# Mutations in a minibinder against a Bacteroidota DNA primase

The target was a DNA primase from Bacteroidota, or possibly one domain of it.

Target sequence: MKPSKSSDKKRVIVDYKNVTPDILEMFTDLYPYGYEDDIIKFKNAKGEMVTAVPVETDDTKYLIKVGVEMDAKIEAFLDDEDDDESEDDMVSEDSGMEAPSDEDED

Starting binder sequence: SITPREFKQMLIYDVYYLIKGYVEAGEEDPEEIYLAARRYVKSAMRKVLESLDGSKKARKRWIKAQYEMNKYLIRLQKELIPKFLKRYRKRLNQ

Structure prediction before any mutation:
Amino acid sequence: MKPSKSSDKKRVIVDYKNVTPDILEMFTDLYPYGYEDDIIKFKNAKGEMVTAVPVETDDTKYLIKVGVEMDAKIEAFLDDEDDDESEDDMVSEDSGMEAPSDEDED
Amino acid sequence: SITPREFKQMLIYDVYYLIKGYVEAGEEDPEEIYLAARRYVKSAMRKVLESLDGSKKARKRWIKAQYEMNKYLIRLQKELIPKFLKRYRKRLNQ
């Protein structure tokens, strides 16, 4: 029993499985440029290293665990009906450091 | 007006010439090349996102493009820059 209710908000670690559309909207609005510069690392109660990104509300500090699965959820959330410009549009750049030619784009 | 797809293609083109310029000027540290490319991409995308007129759908499409470029930047660091340096060193040994 140690939390100060006035200075520290509750910390809630959120796995990708528990990320809701509301959290995804807050997350992407807060980090429209990506989240790499906002990653924090800490040990949880089990001593495991956790890689997370903070999303803070008035009463709660969410620590959103990030990784491949969370990235997939973010991508799916950001998709809409005309998202055919996905990463697959870059598949022919296996020599990627040559000047791009026009034959590989529509 | 430029679409997110067209803008991403333009950025990839620009990054190619940025990397080429660094390598031809003698930069051999892949991390320095990567950081320069990352700075360029992030700055360009930030300018677009800051200039949007507030359409929620348009903003979401551009955030998606930013996240896709972040995946490209990871591939750039881990795969593409090392391959470029390897090919360049091979040409110097002709």
């Amino acid at each position: 029993m140690k939390p100060s209710k006035s200075s520290d908000k509750k910390r809630v670690i959120v796995d990708y499985k528990n990320v809701t559309p509301d959290i995804l909207e807050m997350f992407t609005d807060l980090y429209p440029y990506g989240y790499e510069d906002d990653i924090i690392k800490f040990k949880n109660a089990k001593g495991e290293m956790v890689t997370a990104v903070p999303v803070e509300t008035d009463d709660t500090k969410y620590l959103i665990k990030v990784g491949v699965e969370m990235d997939a959820k973010i991508e799916a959330f950001l998709d809409d009906e005309d998202d055919d410009e996905s990463e697959d549009d870059m598949v022919s750049e296996d020599s990627g450091m040559e000047a791009p030619s026009d034959e590989d784009e529509d | 007006s430029i679409t997110p797809r067209e803008f991403k293609q333009m950025l990839i083109y620009d990054v190619y010439y940025l990397i080429k310029g660094y390598v031809e000027a003698g930069e051999e540290d892949p991390e320095e090349i990567y950081l320069a490319a990352r700075r360029y991409v992030k700055s360009a995308m930030r300018k677009v996102l800051e200039s949007l007129d507030g359409s929620k759908k348009a903003r979401k499409r551009w955030i998606k493009a930013q996240y896709e470029m972040n995946k490209y930047l990871i591939r750039l660091q881990k795969e593409l820059i090392p391959k470029f340096l390897k090919r360049y060193r091979k040409r110097l040994n002709q």

All structures and binding changes described here were predicted computationally rather than observed in experiments.

## Isoleucine 12 to valine, glycine 21 to aspartate, glutamate 68 to glutamine

The binder's Ile12 and Gly21 (helix 1) and Glu68 (helix 3) had no stable contact with the target. The predicted interaction was essentially undisturbed by these mutations, and the starting binder remained the parent sequence. Val12 reached target Met90 and Gln68 grazed target Asp88, apparently to little effect, while Asp21 found no partner.

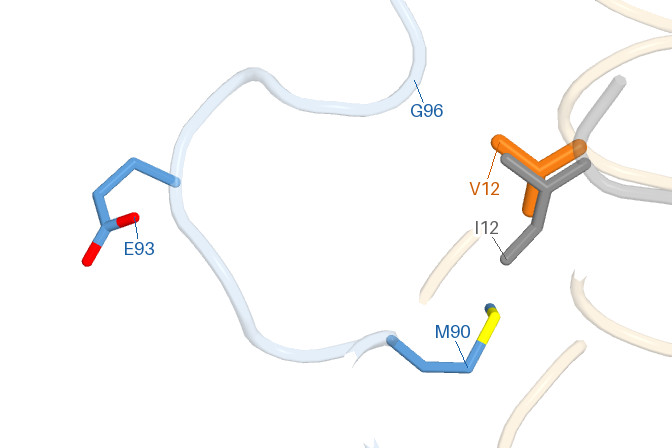
Isoleucine 12 to valine, with the old side chain gray, the new one orange, and target Met90, Glu93 and Gly96 blue. Throughout, dashed lines are the polar contacts of just the one model drawn; the text goes by what most predictions agree on, which may be fewer bonds.

## Glutamine 9 to histidine, glutamate 50 to tyrosine, tyrosine 67 to methionine

Gln9 (helix 1) was unengaged, and Glu50 (helix 2) grazed target Tyr33. Tyr67 (helix 3) hydrogen-bonded to the target's Tyr31 backbone and rested against its Gly34, Tyr35, Ile74 and Leu78. These mutations made for a far worse predicted binder, which could not be placed reliably. Losing the ring and hydroxyl of Tyr67 was the likeliest cause.

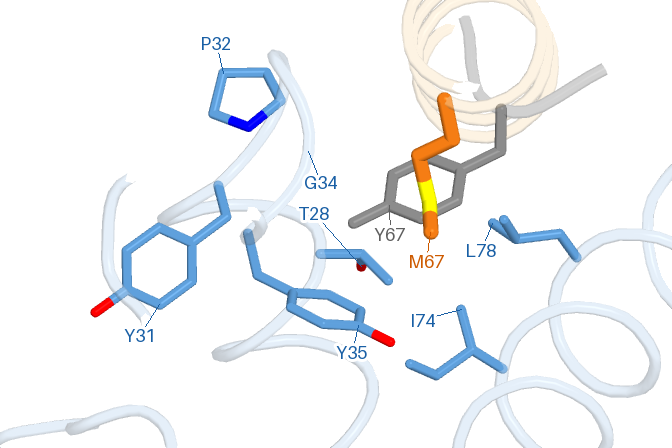
Tyrosine 67 to methionine, with target Tyr31, Gly34, Tyr35, Ile74 and Leu78.

## Tyrosine 16 to tryptophan, glutamate 50 to methionine, glutamate 68 to glutamine

Tyr16 (helix 1) lay against target Met97, Glu98 and Ala99, whereas the two glutamates had little or no contact. After these mutations, the binder was predicted to bind more tightly, and it became the parent sequence. In a shifted pose, Trp16 kept the same partners, Met50 and Gln68 made only glancing contacts, and binder Arg61 reached target Asp83. The larger ring may have helped, as may removing two negative charges near an acidic target.

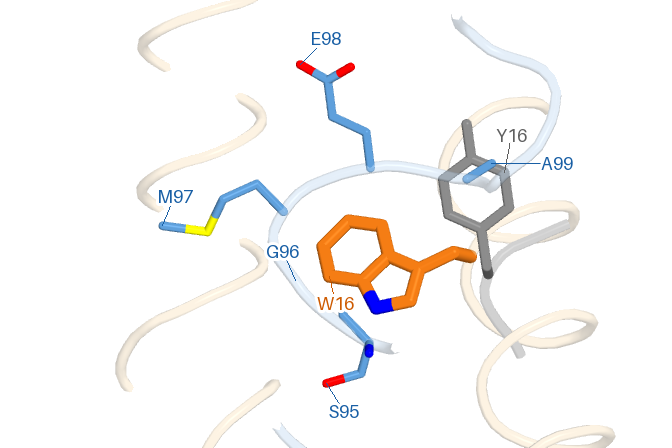
Tyrosine 16 to tryptophan, with target Met97, Glu98 and Ala99.

## Lysine 20 to phenylalanine, leucine 80 to isoleucine, arginine 87 to leucine

Lys20 (helix 1) brushed the target's C-terminal tail, where Leu80 and Arg87 (helix 3) met Met97. Given these mutations, the binder was expected to bind much as before, and the parent sequence stood. The pose shifted and none of the replacements held a contact, suggesting that these tail interactions were dispensable.

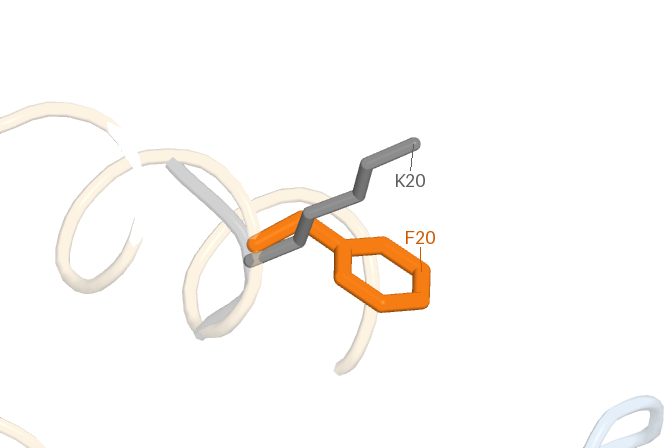
Lysine 20 to phenylalanine, with the old binder overlaid on the new pose and no target residue close enough to draw.

## Arginine 46 to lysine, phenylalanine 84 to isoleucine

Arg46 (helix 2) leaned on target Tyr33, and Phe84 (helix 3) skimmed target Met97 and Glu98. The modelled interaction was about equally strong, and neither mutation was kept. Ile84 lost contact, but Lys46 still met Tyr33 in a shifted pose, probably because lysine also offers a long, positively charged chain.

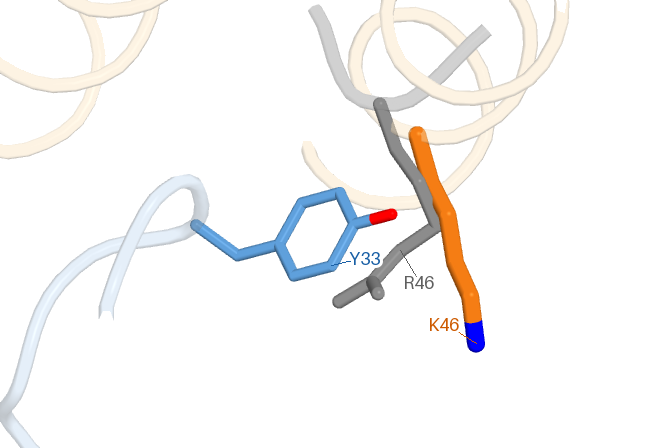
Arginine 46 to lysine, with target Tyr33.

## Arginine 46 to asparagine, lysine 64 to methionine, tyrosine 67 to tryptophan

Arg46 touched target Tyr33, and Tyr67 occupied its site between target Tyr31 and Leu78. Lys64 (helix 3) lay on target Leu78 and formed a salt bridge with target Asp79. The mutations made for a much poorer predicted binder, with no dependable pose, and were discarded. Two positive charges were lost, and tryptophan may have crowded the tyrosine's site.

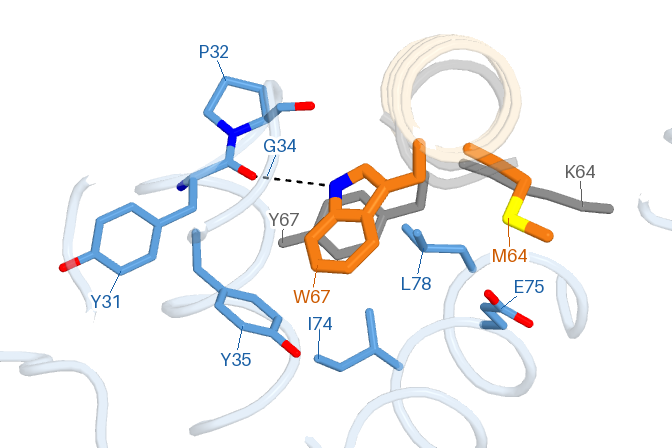
Tyrosine 67 to tryptophan and lysine 64 to methionine, with target Tyr31, Gly34, Ile74 and Leu78.

## Arginine 5 to tyrosine, tyrosine 17 to histidine, tyrosine 67 to phenylalanine

In helix 1, Arg5 grazed target Glu85, Asp88 and Met90, and Tyr17 was unengaged. Tyr67 hydrogen-bonded to the target's Tyr31 backbone. After these mutations, the binder was expected to bind far more loosely, so the parent sequence stayed. Tyr5 reached target Ser86 and Val91, while His17 remained free. Phe67 preserved the ring's packing but lacked the hydrogen bond, implicating the hydroxyl, although the pose also shifted.

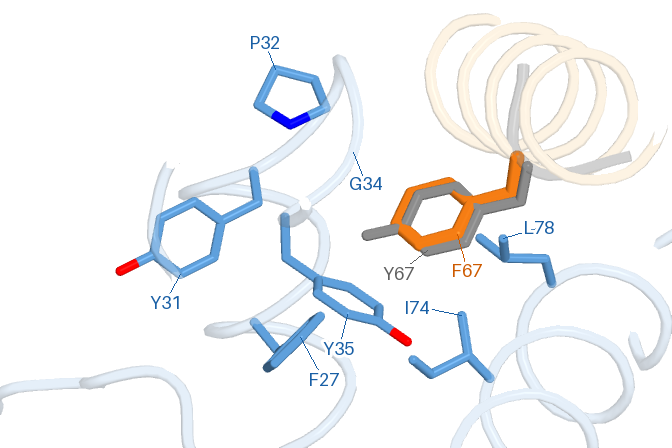
Tyrosine 67 to phenylalanine, with target Tyr31, Gly34, Tyr35, Ile74 and Leu78.

## Threonine 3 to methionine, valine 15 to leucine

Neither Thr3 (N-terminal loop) nor Val15 (helix 1) had a lasting target contact. With these mutations, the binder was predicted to bind better, and it became the parent sequence. The replacements were equally unengaged, so direct contacts did not explain the gain. The pose shifted, however, bringing binder Tyr34 into a hydrogen bond with target Glu36, and binder Lys42 from the backbone of target Tyr33 into packing against that residue.

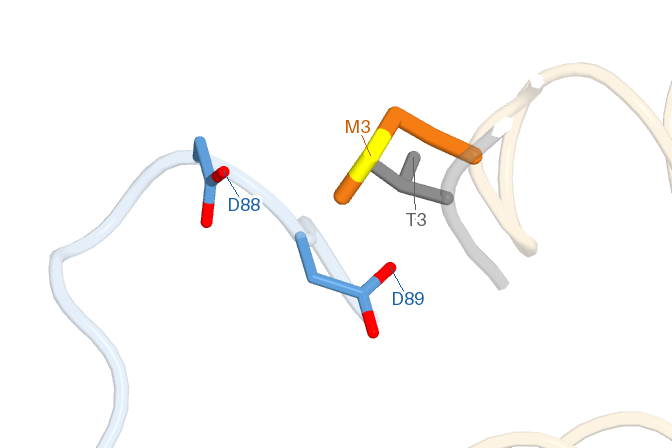
Threonine 3 to methionine, with target Asp88 and Asp89.

## Leucine 49 to arginine, leucine 80 to methionine, arginine 91 to lysine

Leu49 (helix 2) rested on target Tyr33. In helix 3, Leu80 was now free and Arg91 grazed target Asp102. The mutations undermined the predicted interaction and were dropped. Arg49 touched target Pro32 and Tyr33, Met80 reached target Met97, and Lys91 lost contact. Binder Met45 no longer met Tyr33, so arginine may have disturbed the nonpolar packing there.

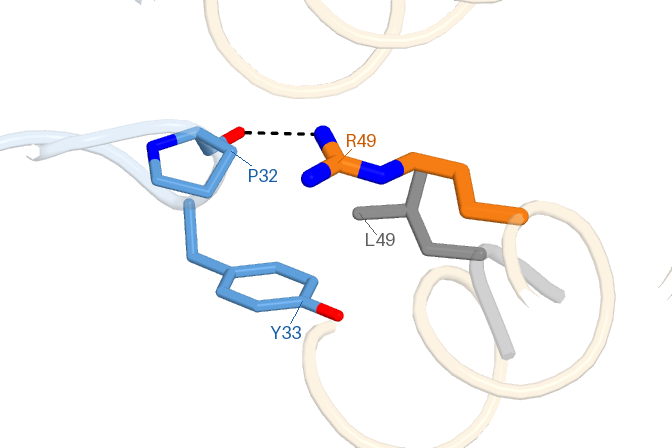
Leucine 49 to arginine, with target Pro32 and Tyr33.

## Lysine 60 to phenylalanine, lysine 71 to glutamine, lysine 83 to glutamate

Along helix 3, Lys60 lay on target Phe77 and Leu78 and paired with target Glu81. Lys71 paired with target Glu75, and Lys83 brushed target Asp104. The mutations made for a far weaker computed binder, lacking a reliable pose, and were rejected. Removing three positive charges and adding a negative one probably suited this acidic surface poorly.

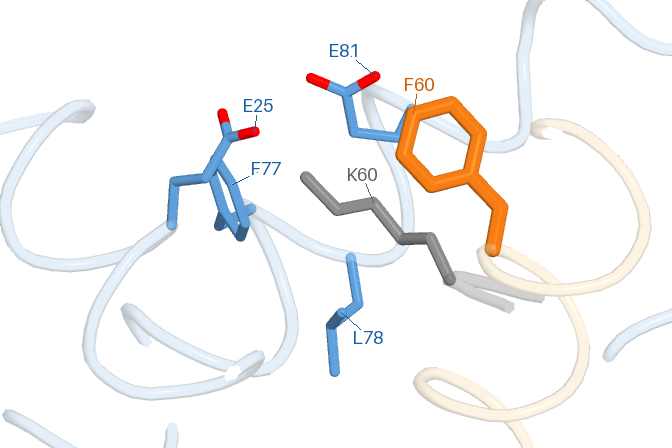
Lysine 60 to phenylalanine, overlaid on the parent pose, with target Phe77, Leu78 and Glu81.

## Lysine 42 to glutamine, methionine 45 to glutamine

Both helix 2 residues pressed against target Tyr33. After the mutations, the binder was predicted to bind much more loosely, and the parent sequence was retained. Gln42 left Tyr33 to hydrogen-bond with target Asp37, while Gln45 stayed on Tyr33. Two neutral amides presumably gave poorer cover for the ring and less attraction to nearby acids.

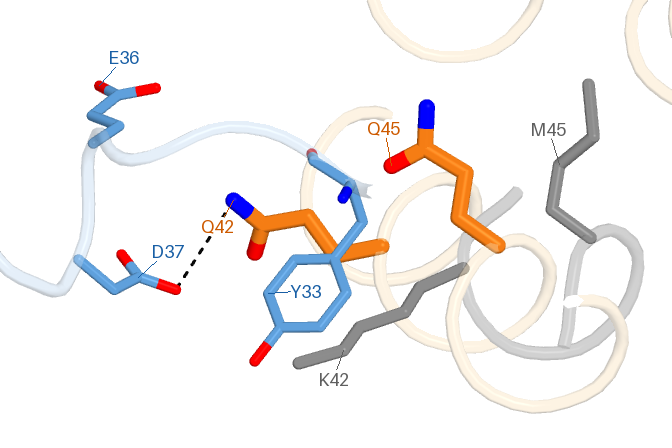
Lysine 42 and methionine 45 to glutamine, with target Tyr33, Glu36 and Asp37.

## Arginine 46 to tyrosine, arginine 59 to valine, phenylalanine 84 to histidine

Arg46 touched target Tyr33, and Phe84 was now free. Arg59 (helix 3) held target Asp29 through a salt bridge and a backbone hydrogen bond. Given these mutations, the binder was expected to bind far worse, and none was kept. Tyr46 still met Tyr33 and His84 grazed target Glu98, but Val59, short and uncharged, released Asp29. That loss may have mattered, alongside a shift that broke binder contacts with target Glu36.

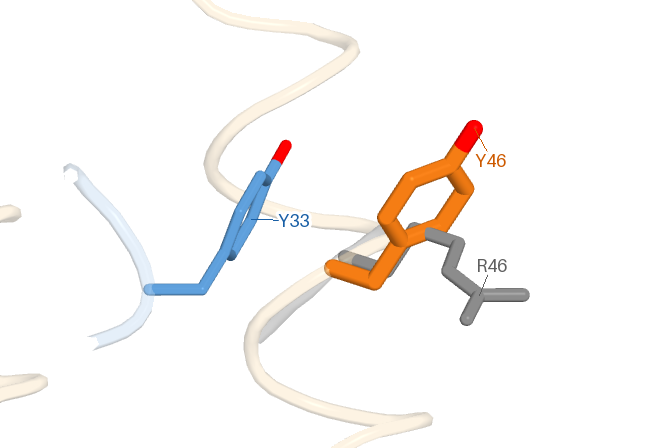
Arginine 46 to tyrosine, with the old binder overlaid on the new pose and target Tyr33.

## Arginine 5 to glutamate, lysine 64 to arginine, tyrosine 88 to arginine

Arg5 now lay on target Met90, Lys64 engaged target Leu78 and Asp79, and Tyr88 (helix 3) was free. The mutations reinforced the predicted interaction, and this design became the parent sequence. Glu5 and Arg88 held no contacts. Arg64 kept its salt bridge and added packing against Asp79, plausibly through its broader charged group, while a shift paired binder Lys56 with target Glu25.

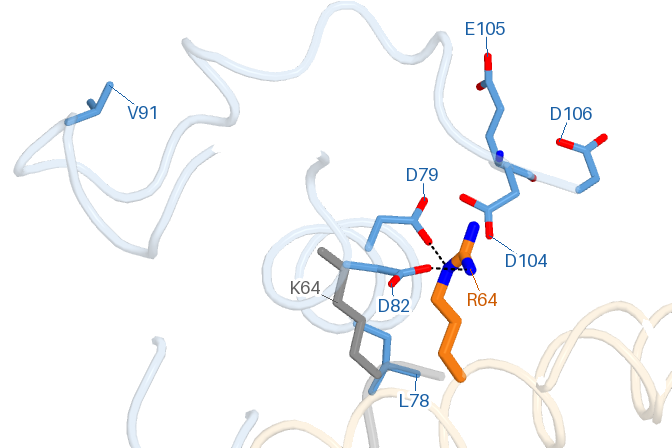
Lysine 64 to arginine, with target Leu78, Asp79 and Asp82.

## Arginine 59 to lysine, isoleucine 63 to methionine, arginine 64 to histidine

Arg59 and Arg64 paired with target Asp29 and Asp79, respectively. Between them on helix 3, Ile63 nestled against target Thr28, Pro32 and Leu78. The mutations made for a much worse predicted binder and were discarded. In a shifted pose, Lys59 lost Asp29, Met63 lost Thr28, and His64 touched Asp79 without a salt bridge. Charge alone seemed insufficient at position 59.

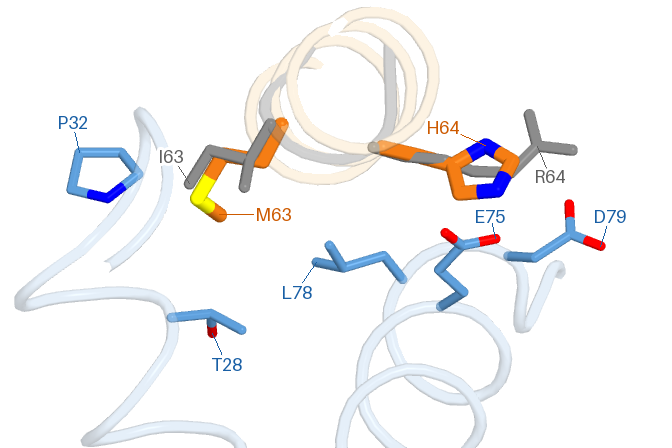
Arginine 64 to histidine and isoleucine 63 to methionine, with the old binder overlaid on the new pose and target Thr28, Pro32, Leu78 and Asp79.

## Isoleucine 63 to leucine, arginine 64 to tyrosine, asparagine 70 to serine

Ile63 and Arg64 shared target Leu78, while Asn70 (helix 3) hydrogen-bonded to the target's Tyr33 backbone. After these mutations, the binder was expected to bind far less tightly, and the parent sequence stood. No trustworthy pose emerged. Tyrosine could not supply the salt bridge to target Asp79, and serine was perhaps too short for the backbone bond.

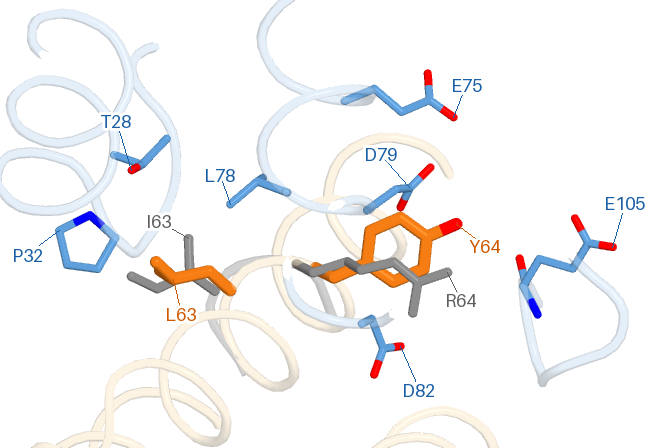
Arginine 64 to tyrosine and isoleucine 63 to leucine, overlaid on the parent pose, with target Pro32, Leu78 and Asp79.

## Lysine 42 to valine, asparagine 70 to glutamine

Lys42 packed against target Tyr33, and Asn70 bonded to its backbone. With these mutations, the binder was predicted to bind much worse, and both were dropped. The complex could not be modelled with confidence. Valine lacked lysine's reach and charge, and glutamine's extra carbon may have misplaced the amide.

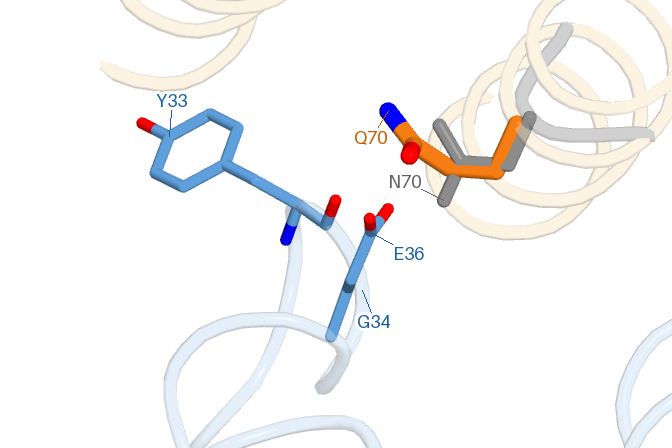
Asparagine 70 to glutamine, overlaid on the parent pose, with target Tyr33, Gly34 and Glu36.

## Leucine 49 to phenylalanine, arginine 64 to asparagine, glutamine 66 to glutamate

Leu49 and Gln66 (helix 3) both touched target Tyr33, while Arg64 paired with target Asp79. The mutations severely undermined the modelled interaction, leaving no reliable pose, and were rejected. The binder became more negative opposite an acidic target, and phenylalanine may have crowded Tyr33.

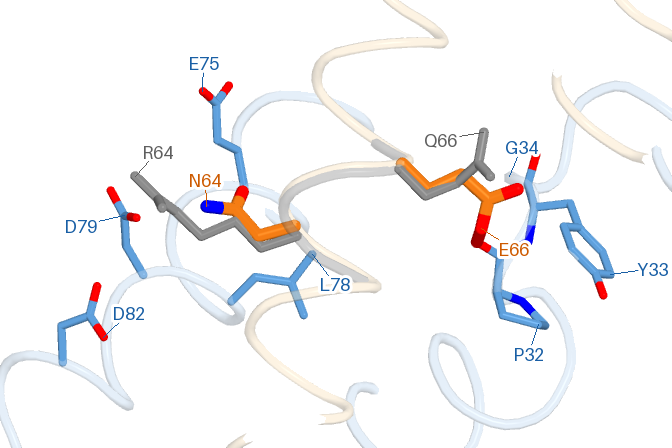
Arginine 64 to asparagine and glutamine 66 to glutamate, with target Tyr33, Leu78 and Asp79.

## Arginine 59 to serine, lysine 60 to arginine, isoleucine 63 to leucine

Arg59 held target Asp29, Lys60 bonded to the target's Phe77 backbone, and Ile63 met target Thr28, Pro32 and Leu78. The mutations made for a far poorer predicted binder and were not kept. In a different pose, Leu63 retained those partners, but Ser59 had none. Arg60 left Phe77 and formed salt bridges with target Glu25, Asp29 and Glu81, which apparently could not replace the original arrangement.

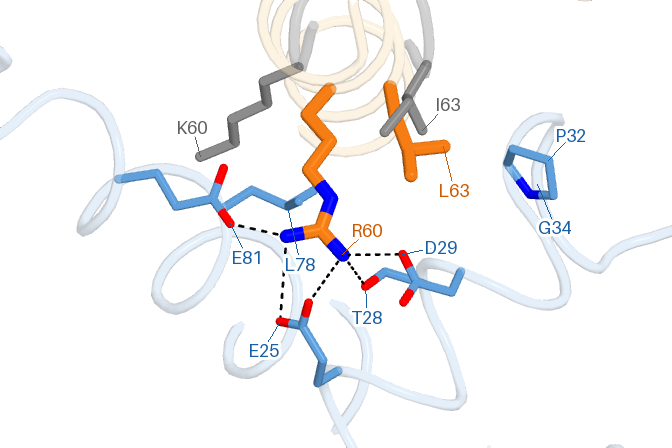
Lysine 60 to arginine and isoleucine 63 to leucine, with target Glu25, Thr28, Asp29, Pro32, Leu78 and Glu81.

## The final binder and the target's preferences

The best design, predicted to bind far better than the starting binder, carried Met3, Glu5, Leu15, Trp16, Met50, Arg64, Gln68 and Arg88.

Final binder sequence: SIMPEEFKQMLIYDLWYLIKGYVEAGEEDPEEIYLAARRYVKSAMRKVLMSLDGSKKARKRWIRAQYQMNKYLIRLQKELIPKFLKRRRKRLNQ

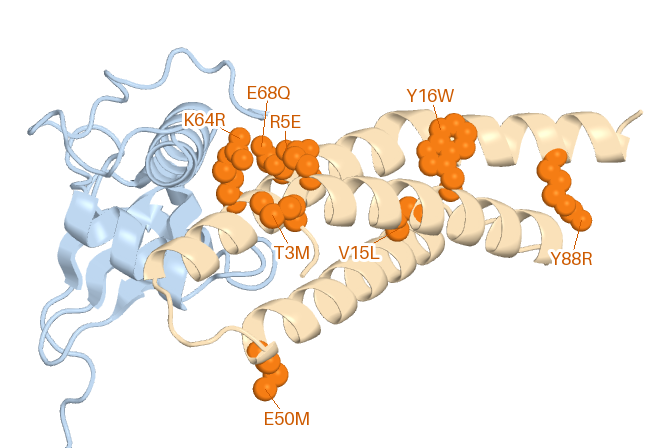
The final complex, with the target pale blue, the binder pale orange, and side chains differing from the start as orange spheres.

Because mutations always came in groups, the preference at any single position remained an inference. The predictions favored enclosing target Tyr33 with the binder's nonpolar Met45 and Leu49, the long basic chains of Lys42 and Arg46 (or lysine), and neutral Gln66. Binder Ile63 and Tyr67 covered the nonpolar patch around target Leu78, while Tyr67 and Asn70 supplied hydrogen bonds to the backbone of the target's Tyr31–Tyr33 loop. Every design altering position 63, 67 or 70 fared much worse, even with similar side chains.

Around this core, the predictions favored positive residues facing the target's acids: Arg38 opposite Glu36 and Asp37, Lys56 opposite Glu25, Arg59 opposite Asp29, Arg64 opposite Asp79, and Lys71 opposite Glu75. Binder Tyr34 added a hydrogen bond to target Glu36, and binder Lys60 one to the target's Phe77 backbone. The predictions disfavored neutralizing positions 42, 59, 60 or 64, exchanging lysine and arginine at 59 or 60, and placing charged or bulky residues at 49. Contacts with the target's C-terminal tail came and went, and appeared a poor foundation for a binder.